# Minibinder mutations against a cupin domain protein

The target is an (S)-ureidoglycine aminohydrolase cupin domain-containing protein, possibly just one domain of it.

Target sequence: MVSTTARIPKVTVADVELDDWTLPDEAITDGNPVAKGKLLWQSDDKRLANGVWSCEPGSFNWEYTWDETIYFIEGEAVITDQDGVSVTCRAGDLFYVPIGTMTHWKVVAPVRKAFHFRSDDPVII

Starting 89-residue minibinder: SEEKIKKLFKLLKKKGLTKEDKKEIKKLLREIMKNPGEIPIFTFQSSFYAAVYEYKQRNNNEEDYKELKKMWREVLREVVEAEEEDDNQ

This is the structural model for those sequences.
């Protein structure tokens, strides 16, 4: 829980229990990537948020609808953009995906990531 | 909503979309967003946008790509406004 009176809200990422953030079958291209996540904080206008996400091995398509800064806590994924350029992301990597990037994700080892995003539109869970 | 999502993505696999197809897509988006089941609305958005991107590439149709993404935003605004009215009652 984030206190509305605190100027510096904080959560301990290791303690957060993640909810099902199920991918539609039609986005899945291989395996059974079971995705889970939780928003730990969201701005009042719902345009800024951060949280934790996890995903089991598998592959799926995802177009970014927000600018996202990502830190991989665990695992490995290969993320390929619309130009066919791949980035291999592993535990300890910090990276950024701008809004509009069309991607194919291949989760090679179970991923856990922290993220922060900025969206032009309010985000509804 | 799984059946409606499947129907929606099947429409996006067509070669070209008619005006009637676009009306059906808008109806399906509305229905899915009101009852998304286990799929978060933001996850549905990114998956839908990915399918619309693929449609654009298959059909060389940038205009439909932009139109369908705008349609998603319009429907989301309608659903959010309806829920705000329900919460006030």
């Amino acid at each position: 829980m984030v206190s509305t009176t605190a100027r510096i809200p904080k959560v301990t990422v290791a303690d957060v229990e993640l909810d099902d953030w199920t991918l539609p079958d039609e986005a899945i291209t291989d395996g059974n990537p079971v995705a889970k996540g939780k928003l730990l904080w969201q701005s009042d206008d719902k345009r800024l948020a951060n949280g934790v996400w996890s995903c089991e091995p598998g592959s799926f398509n995802w177009e970014y609808t927000w600018d996202e800064t990502i830190y991989f806590i665990e695992g490995e994924a290969v993320i390929t953009d619309q130009d066919g350029v791949s980035v291999t992301c592993r535990a300890g990597d910090l990276f950024y995906v701008p809004i509009g990037t069309m991607t194919h994700w291949k989760v090679v080892a179970p991923v856990r990531k922290a993220f922060h995003f900025r969206s032009d539109d309010p985000v509804i869970i | 909503s799984e059946e409606k999502i499947k129907k929606l993505f099947k429409l996006l696999k067509k070669k070209g979309l008619t005006k009637e197809d676009k009306k059906e897509i808008k109806k399906l988006l509305r229905e899915i967003m009101k009852n998304p089941g286990e799929i978060p609305i933001f996850t549905f958005q990114s998956s839908f946008y990915a399918a619309v991107y693929e449609y654009k590439q298959r059909n060389n149709n940038e205009e439909d790509y932009k139109e369908l993404k705008k349609m998603w935003r319009e429907v989301l605004r309608e659903v959010v406004e309806a829920e705000e009215e329900d919460d006030n009652q």

The site spans target residues D20 to A27, the strand and loop from N61 to W66, M102 and the C-terminal tail. The binder approaches mainly through helix 3 and the preceding loop, with helices 1 and 4 alongside. All structures and binding effects here are a model's estimates, not measurements.

Each mutant is compared with the template, the best design so far. Mutations always belong to the binder.

## K6R and I41L

K6 in helix 1 grazes target E26, and I41 in helix 3 rests against target I124. Predicted affinity improves, and this mutant becomes the template. R6 and L41 only brush those partners, and binder F42 loses its backbone hydrogen bond to target I124, so the contacts do not explain the gain.

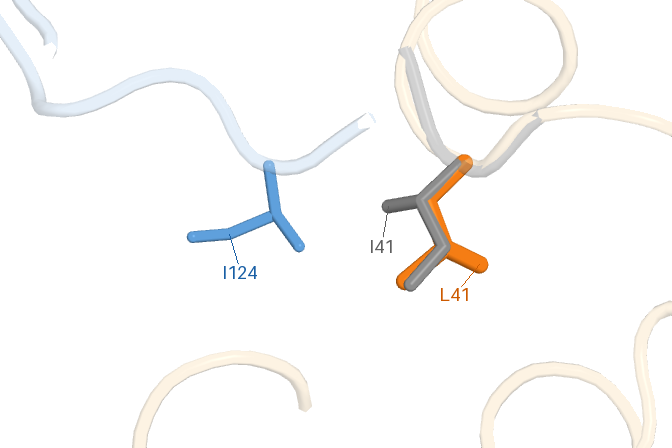
I41L beside target I124, with the old side chain gray, the new one orange and target residues blue. These views use one predicted model apiece and draw its polar contacts as dashes; the text follows the consensus of the predictions, so the two can differ.

## I5L, F9W and I39L

In helix 1, I5 skims target P24 and E26 while F9 leans on E26; loop residue I39 covers target T22 and P24. For predicted binding, the mutations are strongly detrimental. W9 gains a hydrogen bond to target E26, but L5 leaves P24 and L39 leaves T22, suggesting that shape matters along this edge.

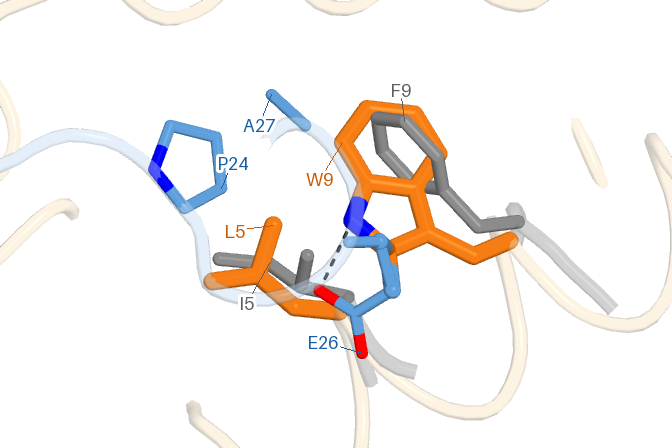
F9W and I5L with target P24, E26 and A27.

## I5Y, Y53R and K69R

I5 lies near target P24 and E26, Y53 in helix 3 contacts target Q82 and M102, and K69 in helix 4 pairs with target E63. Versus the template, the mutant is predicted to bind far worse. No reliable pose emerges; losing the aromatic ring against methionine is one possible cause.

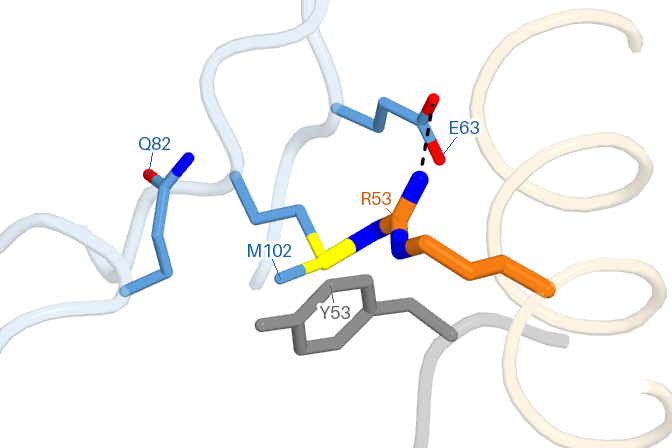
Y53R with target E63, Q82 and M102.

## E38K and Y65E

Loop residue E38 sits near the like-charged target D20, and Y65 in helix 4 hydrogen-bonds to target E63. Predicted affinity stands about level with the template's, and the template stays. K38 removes one charge repulsion while E65 creates another with target E63, so the effects may cancel, or both may be small.

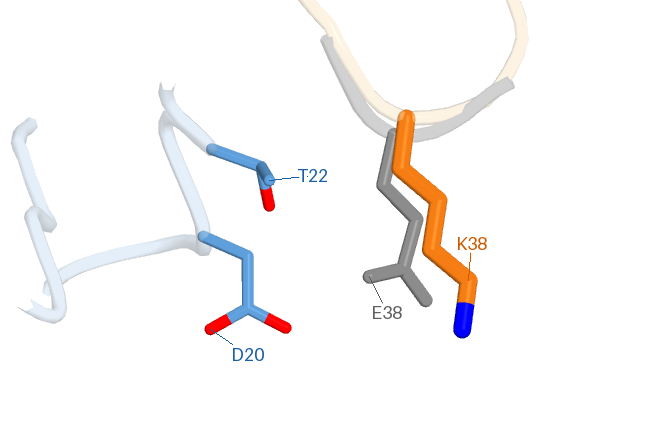
E38K with target D20 and T22.

## T43S and Y65W

T43 in helix 3 nestles against target L23 and W62, while Y65 bonds to target E63. These mutations produce a large predicted loss in binding. S43 hydrogen-bonds to the target's T22 backbone but gives up L23, and W65 finds no steady partner. Threonine's methyl group probably helps fill this nonpolar spot.

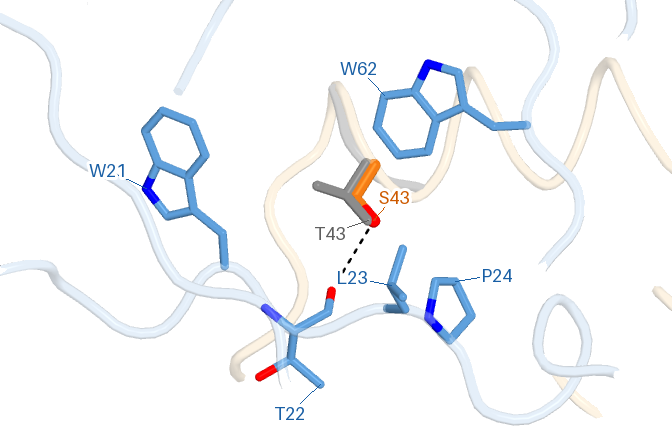
T43S with target W21 through P24 and W62.

## Q45Y and K69W

Q45 in helix 3 lies against target T65, and K69 forms a salt bridge with target E63. Predicted affinity is severely compromised. The model cannot place this mutant confidently, perhaps because large rings fit poorly beside these polar residues.

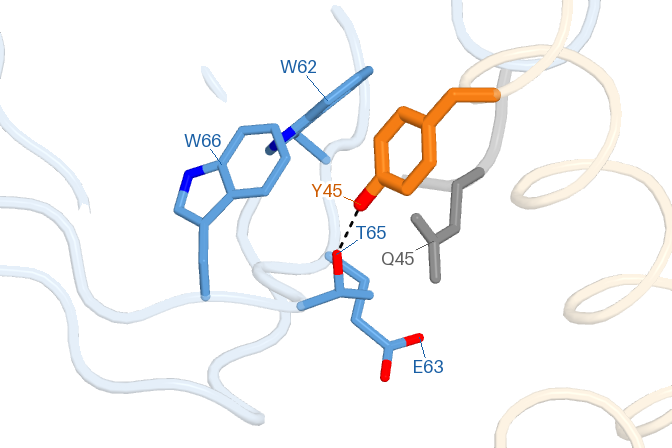
Q45Y with target W62, E63, T65 and W66.

## E38W and Q45M

E38 neighbors target D20, and Q45 contacts target T65. The pair is highly detrimental to modelled binding. W38 only grazes target T22, which binder I39 stops covering. M45 still meets target T65 but lacks glutamine's polar amide. Either change could be responsible.

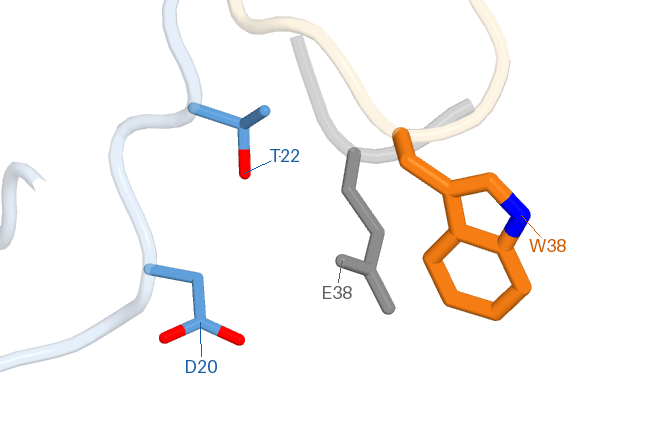
E38W with target D20 and T22.

## L41I, T43V and L76N

L41 brushes target I124, T43 contacts target L23 and W62, and L76 in helix 4 has no steady partner. The mutant is predicted to bind better and becomes the template.

The restored I41 settles against target I124. V43 keeps threonine's partners and branched shape, with a methyl replacing the hydroxyl, which plausibly suits these nonpolar neighbors. N76 hydrogen-bonds to the target's P122 backbone. Binder F42 regains its backbone bond to target I124, Q45 bonds to target T65, and R73 pairs with target D121, while Y65 and K69 lose their bonds to target E63. No mutation can be credited alone.

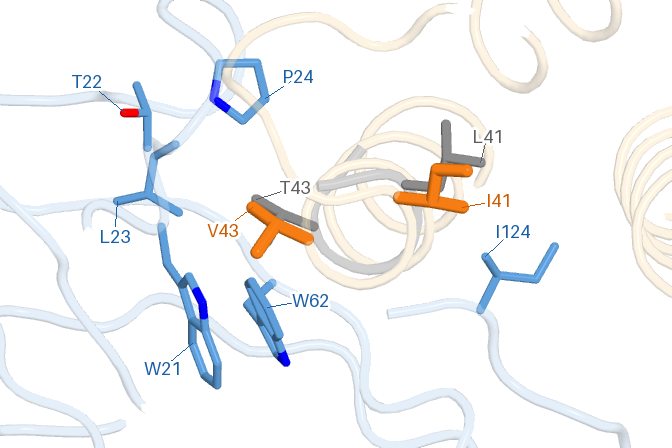
T43V and L41I with target W21 through P24, W62 and I124.

## Q45V, S47K and R73N

Q45 bonds to target T65, S47 in helix 3 abuts target P24, and R73 in helix 4 pairs with target D121. Expected affinity falls far below the template's. There is no dependable pose. Valine cannot make glutamine's bond, asparagine cannot form a salt bridge, and lysine may crowd the proline.

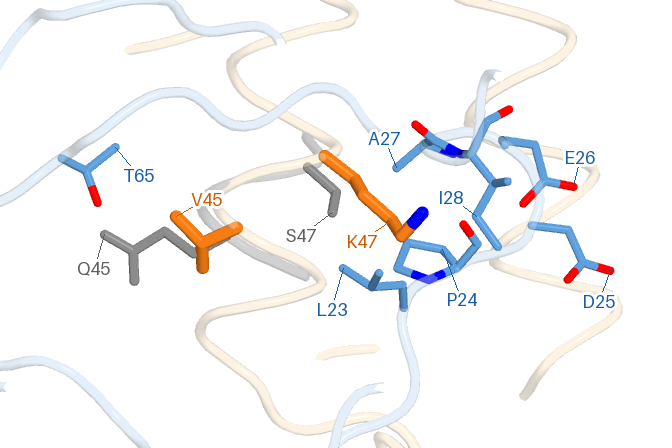
S47K and Q45V, laid onto the template's pose, with target L23 through I28 and T65.

## I5K and Y53E

I5 skims target P24 and E26, and Y53 rests on target M102. The mutations bring a large loss in computed binding. K5 finds no lasting contact. E53 still reaches target M102 but puts negative charge near E63, a likely penalty on top of losing the ring.

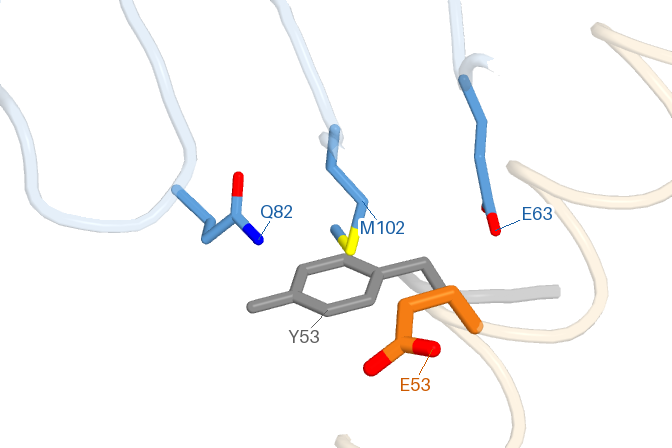
Y53E with target E63, Q82 and M102.

## F9V, E38S and E54D

F9 contacts target E26, E38 grazes target D20 and T22, and E54 in helix 3 touches target M102. Predicted affinity is badly compromised. S38 gains hydrogen bonds to target T22 and V9 keeps E26, but the shorter D54 loses contact. Binder S46 loses its backbone-to-backbone bond with target E63, suggesting that helix 3 shifts.

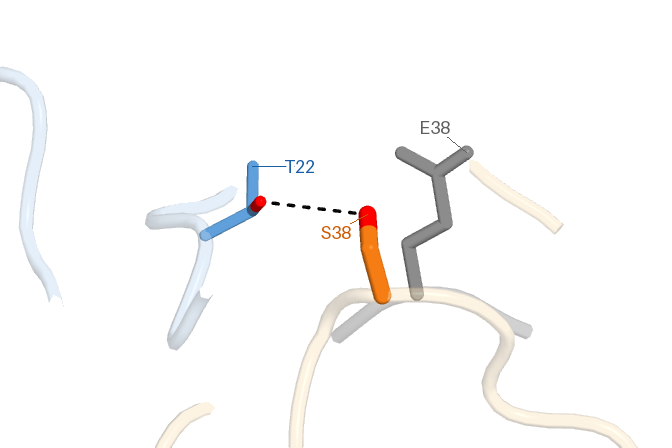
E38S with target T22.

## P40A and Y53N

Loop residue P40 lies against target W21, and Y53 against target M102. The changes are predicted to be very detrimental. Both smaller residues keep their partners, but binder A50 and E54 leave target M102, and I39 leaves target P24. Proline's rigidity or tyrosine's breadth may support these neighboring contacts.

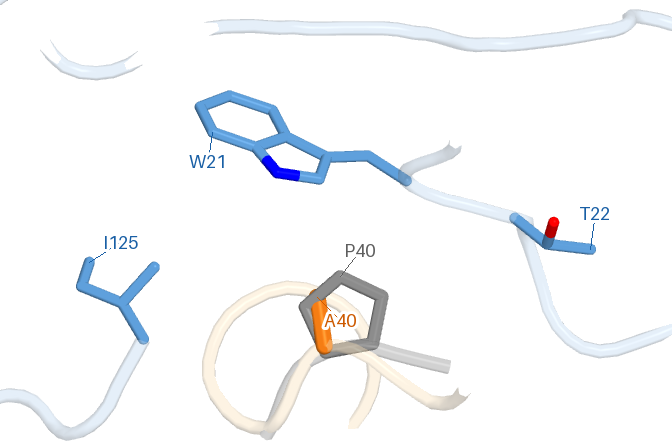
P40A with target W21, T22 and I125.

## F9D, Y65W and N76M

F9 meets target E26, Y65 grazes target E63, and N76 bonds to the target's P122 backbone. The mutant is expected to bind much worse than the template. Its pose is uncertain, but aspartate could repel target E26, and methionine cannot reproduce asparagine's bond.

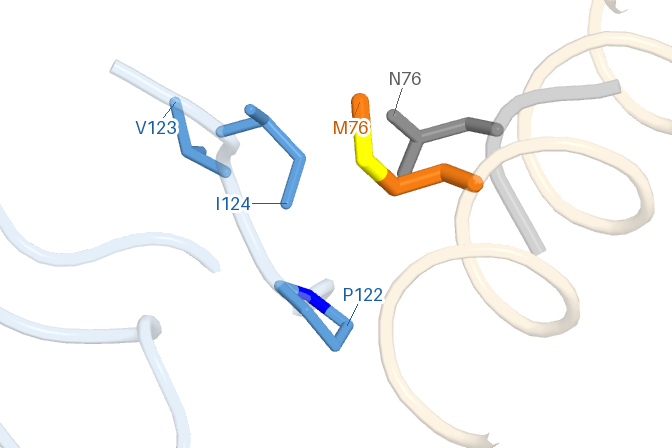
N76M with target P122, V123 and I124.

## V43Y and Q45H

V43 sits against target L23 and W62, and Q45 bonds to target T65. Modelled affinity stands far below the template's. Y43 spreads across target W21 through P24 and bonds to target W53, while H45 touches T65 without bonding. The backbone pairings of binder F42 with target I124 and binder S46 with target E63 disappear, so the added bulk may displace helix 3.

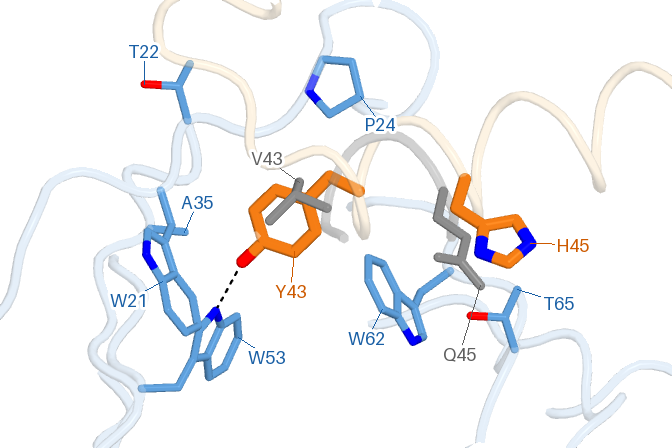
V43Y and Q45H with target W21, T22, P24, A35, W53, W62 and T65.

## I5N, F9H and I39S

I5 and F9 adjoin target E26, and I39 covers target T22 and P24. The substitutions produce a steep predicted loss in binding. H9 stays against target E26, N5 bonds to it, and S39 bonds to the target's T22 backbone. These bonds apparently cannot repay the lost nonpolar cover on P24, and the same backbone pairings of helix 3 vanish.

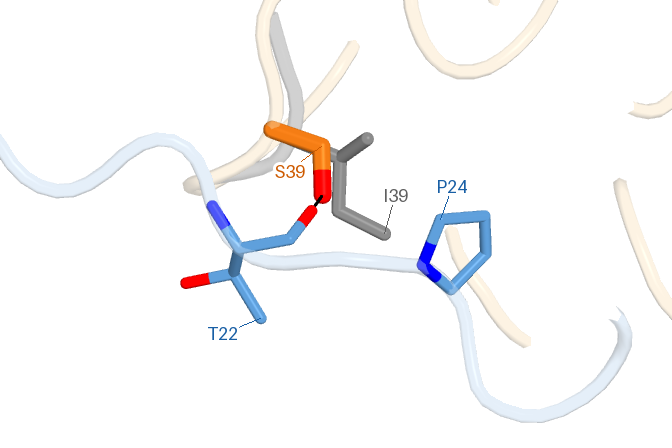
I39S with target T22 and P24.

## R6K, Q45F and E83D

R6 brushes target E26, Q45 bonds to target T65, and E83 in helix 4 pairs with target K46. Computed affinity is heavily compromised. K6 and D83 preserve their contacts, whereas F45 touches target T65 without a hydrogen bond, making Q45F the likeliest cause.

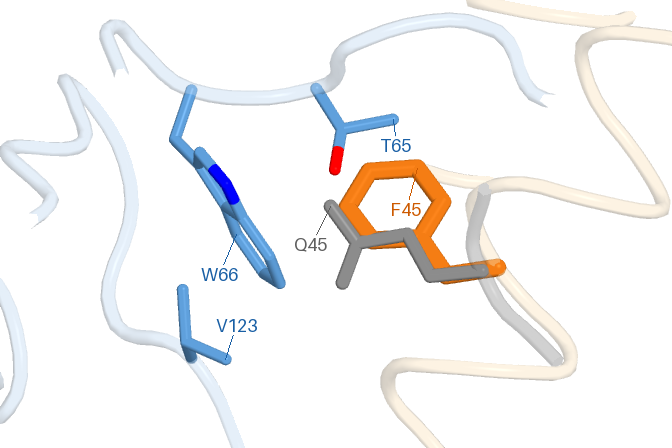
Q45F with target T65, W66 and V123.

## S46G and N76L

S46 in helix 3 touches target W62 and bonds to the target's E63 backbone through both side chain and backbone; N76 bonds to target P122. For predicted binding, the pair is detrimental. G46 keeps only the backbone pairing, and L76 merely brushes target P122 and I124. Both plausibly remove side-chain anchors to the target's backbone.

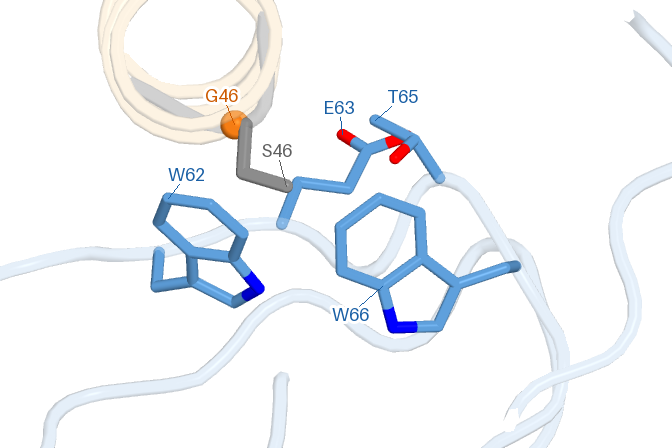
S46G with target W62, E63, T65 and W66.

## The resulting design

The best design is the L41I, T43V and L76N mutant, which differs from the start by K6R, T43V and L76N. It is predicted to bind better than the start, through a confidently modelled interface.

Final sequence: SEEKIRKLFKLLKKKGLTKEDKKEIKKLLREIMKNPGEIPIFVFQSSFYAAVYEYKQRNNNEEDYKELKKMWREVNREVVEAEEEDDNQ

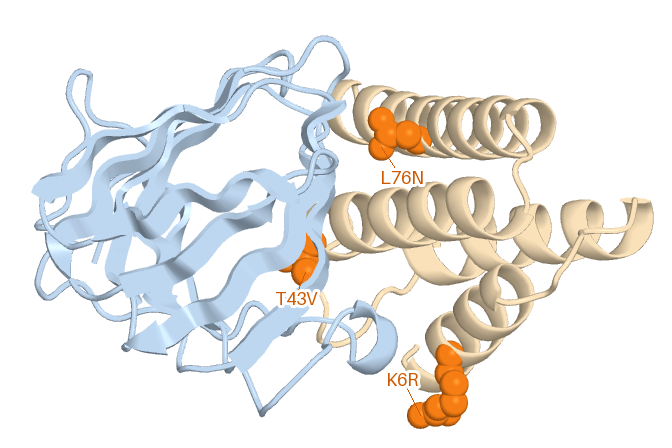
The final complex, with the target pale blue, the binder pale orange and side chains that differ from the start as orange spheres.

## What this target wants

The predictions favor a closely fitted, mostly nonpolar core: binder I39 and P40 against target W21, T22 and P24; I41 and F42 against the target's tail, with F42 also reaching W21 and W66; and compact, branched V43 against target L23 and W62. They favor small residues at binder positions 47 and 50, with aromatic F9, Y49 and Y53 facing target E26, T65 and M102, respectively.

The favored polar anchors are binder Q45 to target T65, S46 to the target's E63 backbone, and N76 to its P122 backbone. Binder R73 and E83 add salt bridges to target D121 and K46.

The predictions discourage replacing Q45 or Y53, shrinking or enlarging residue 43, and trading nonpolar contact near target P24 for extra hydrogen bonds. Because every mutant combines changes, these position-by-position preferences remain inferences.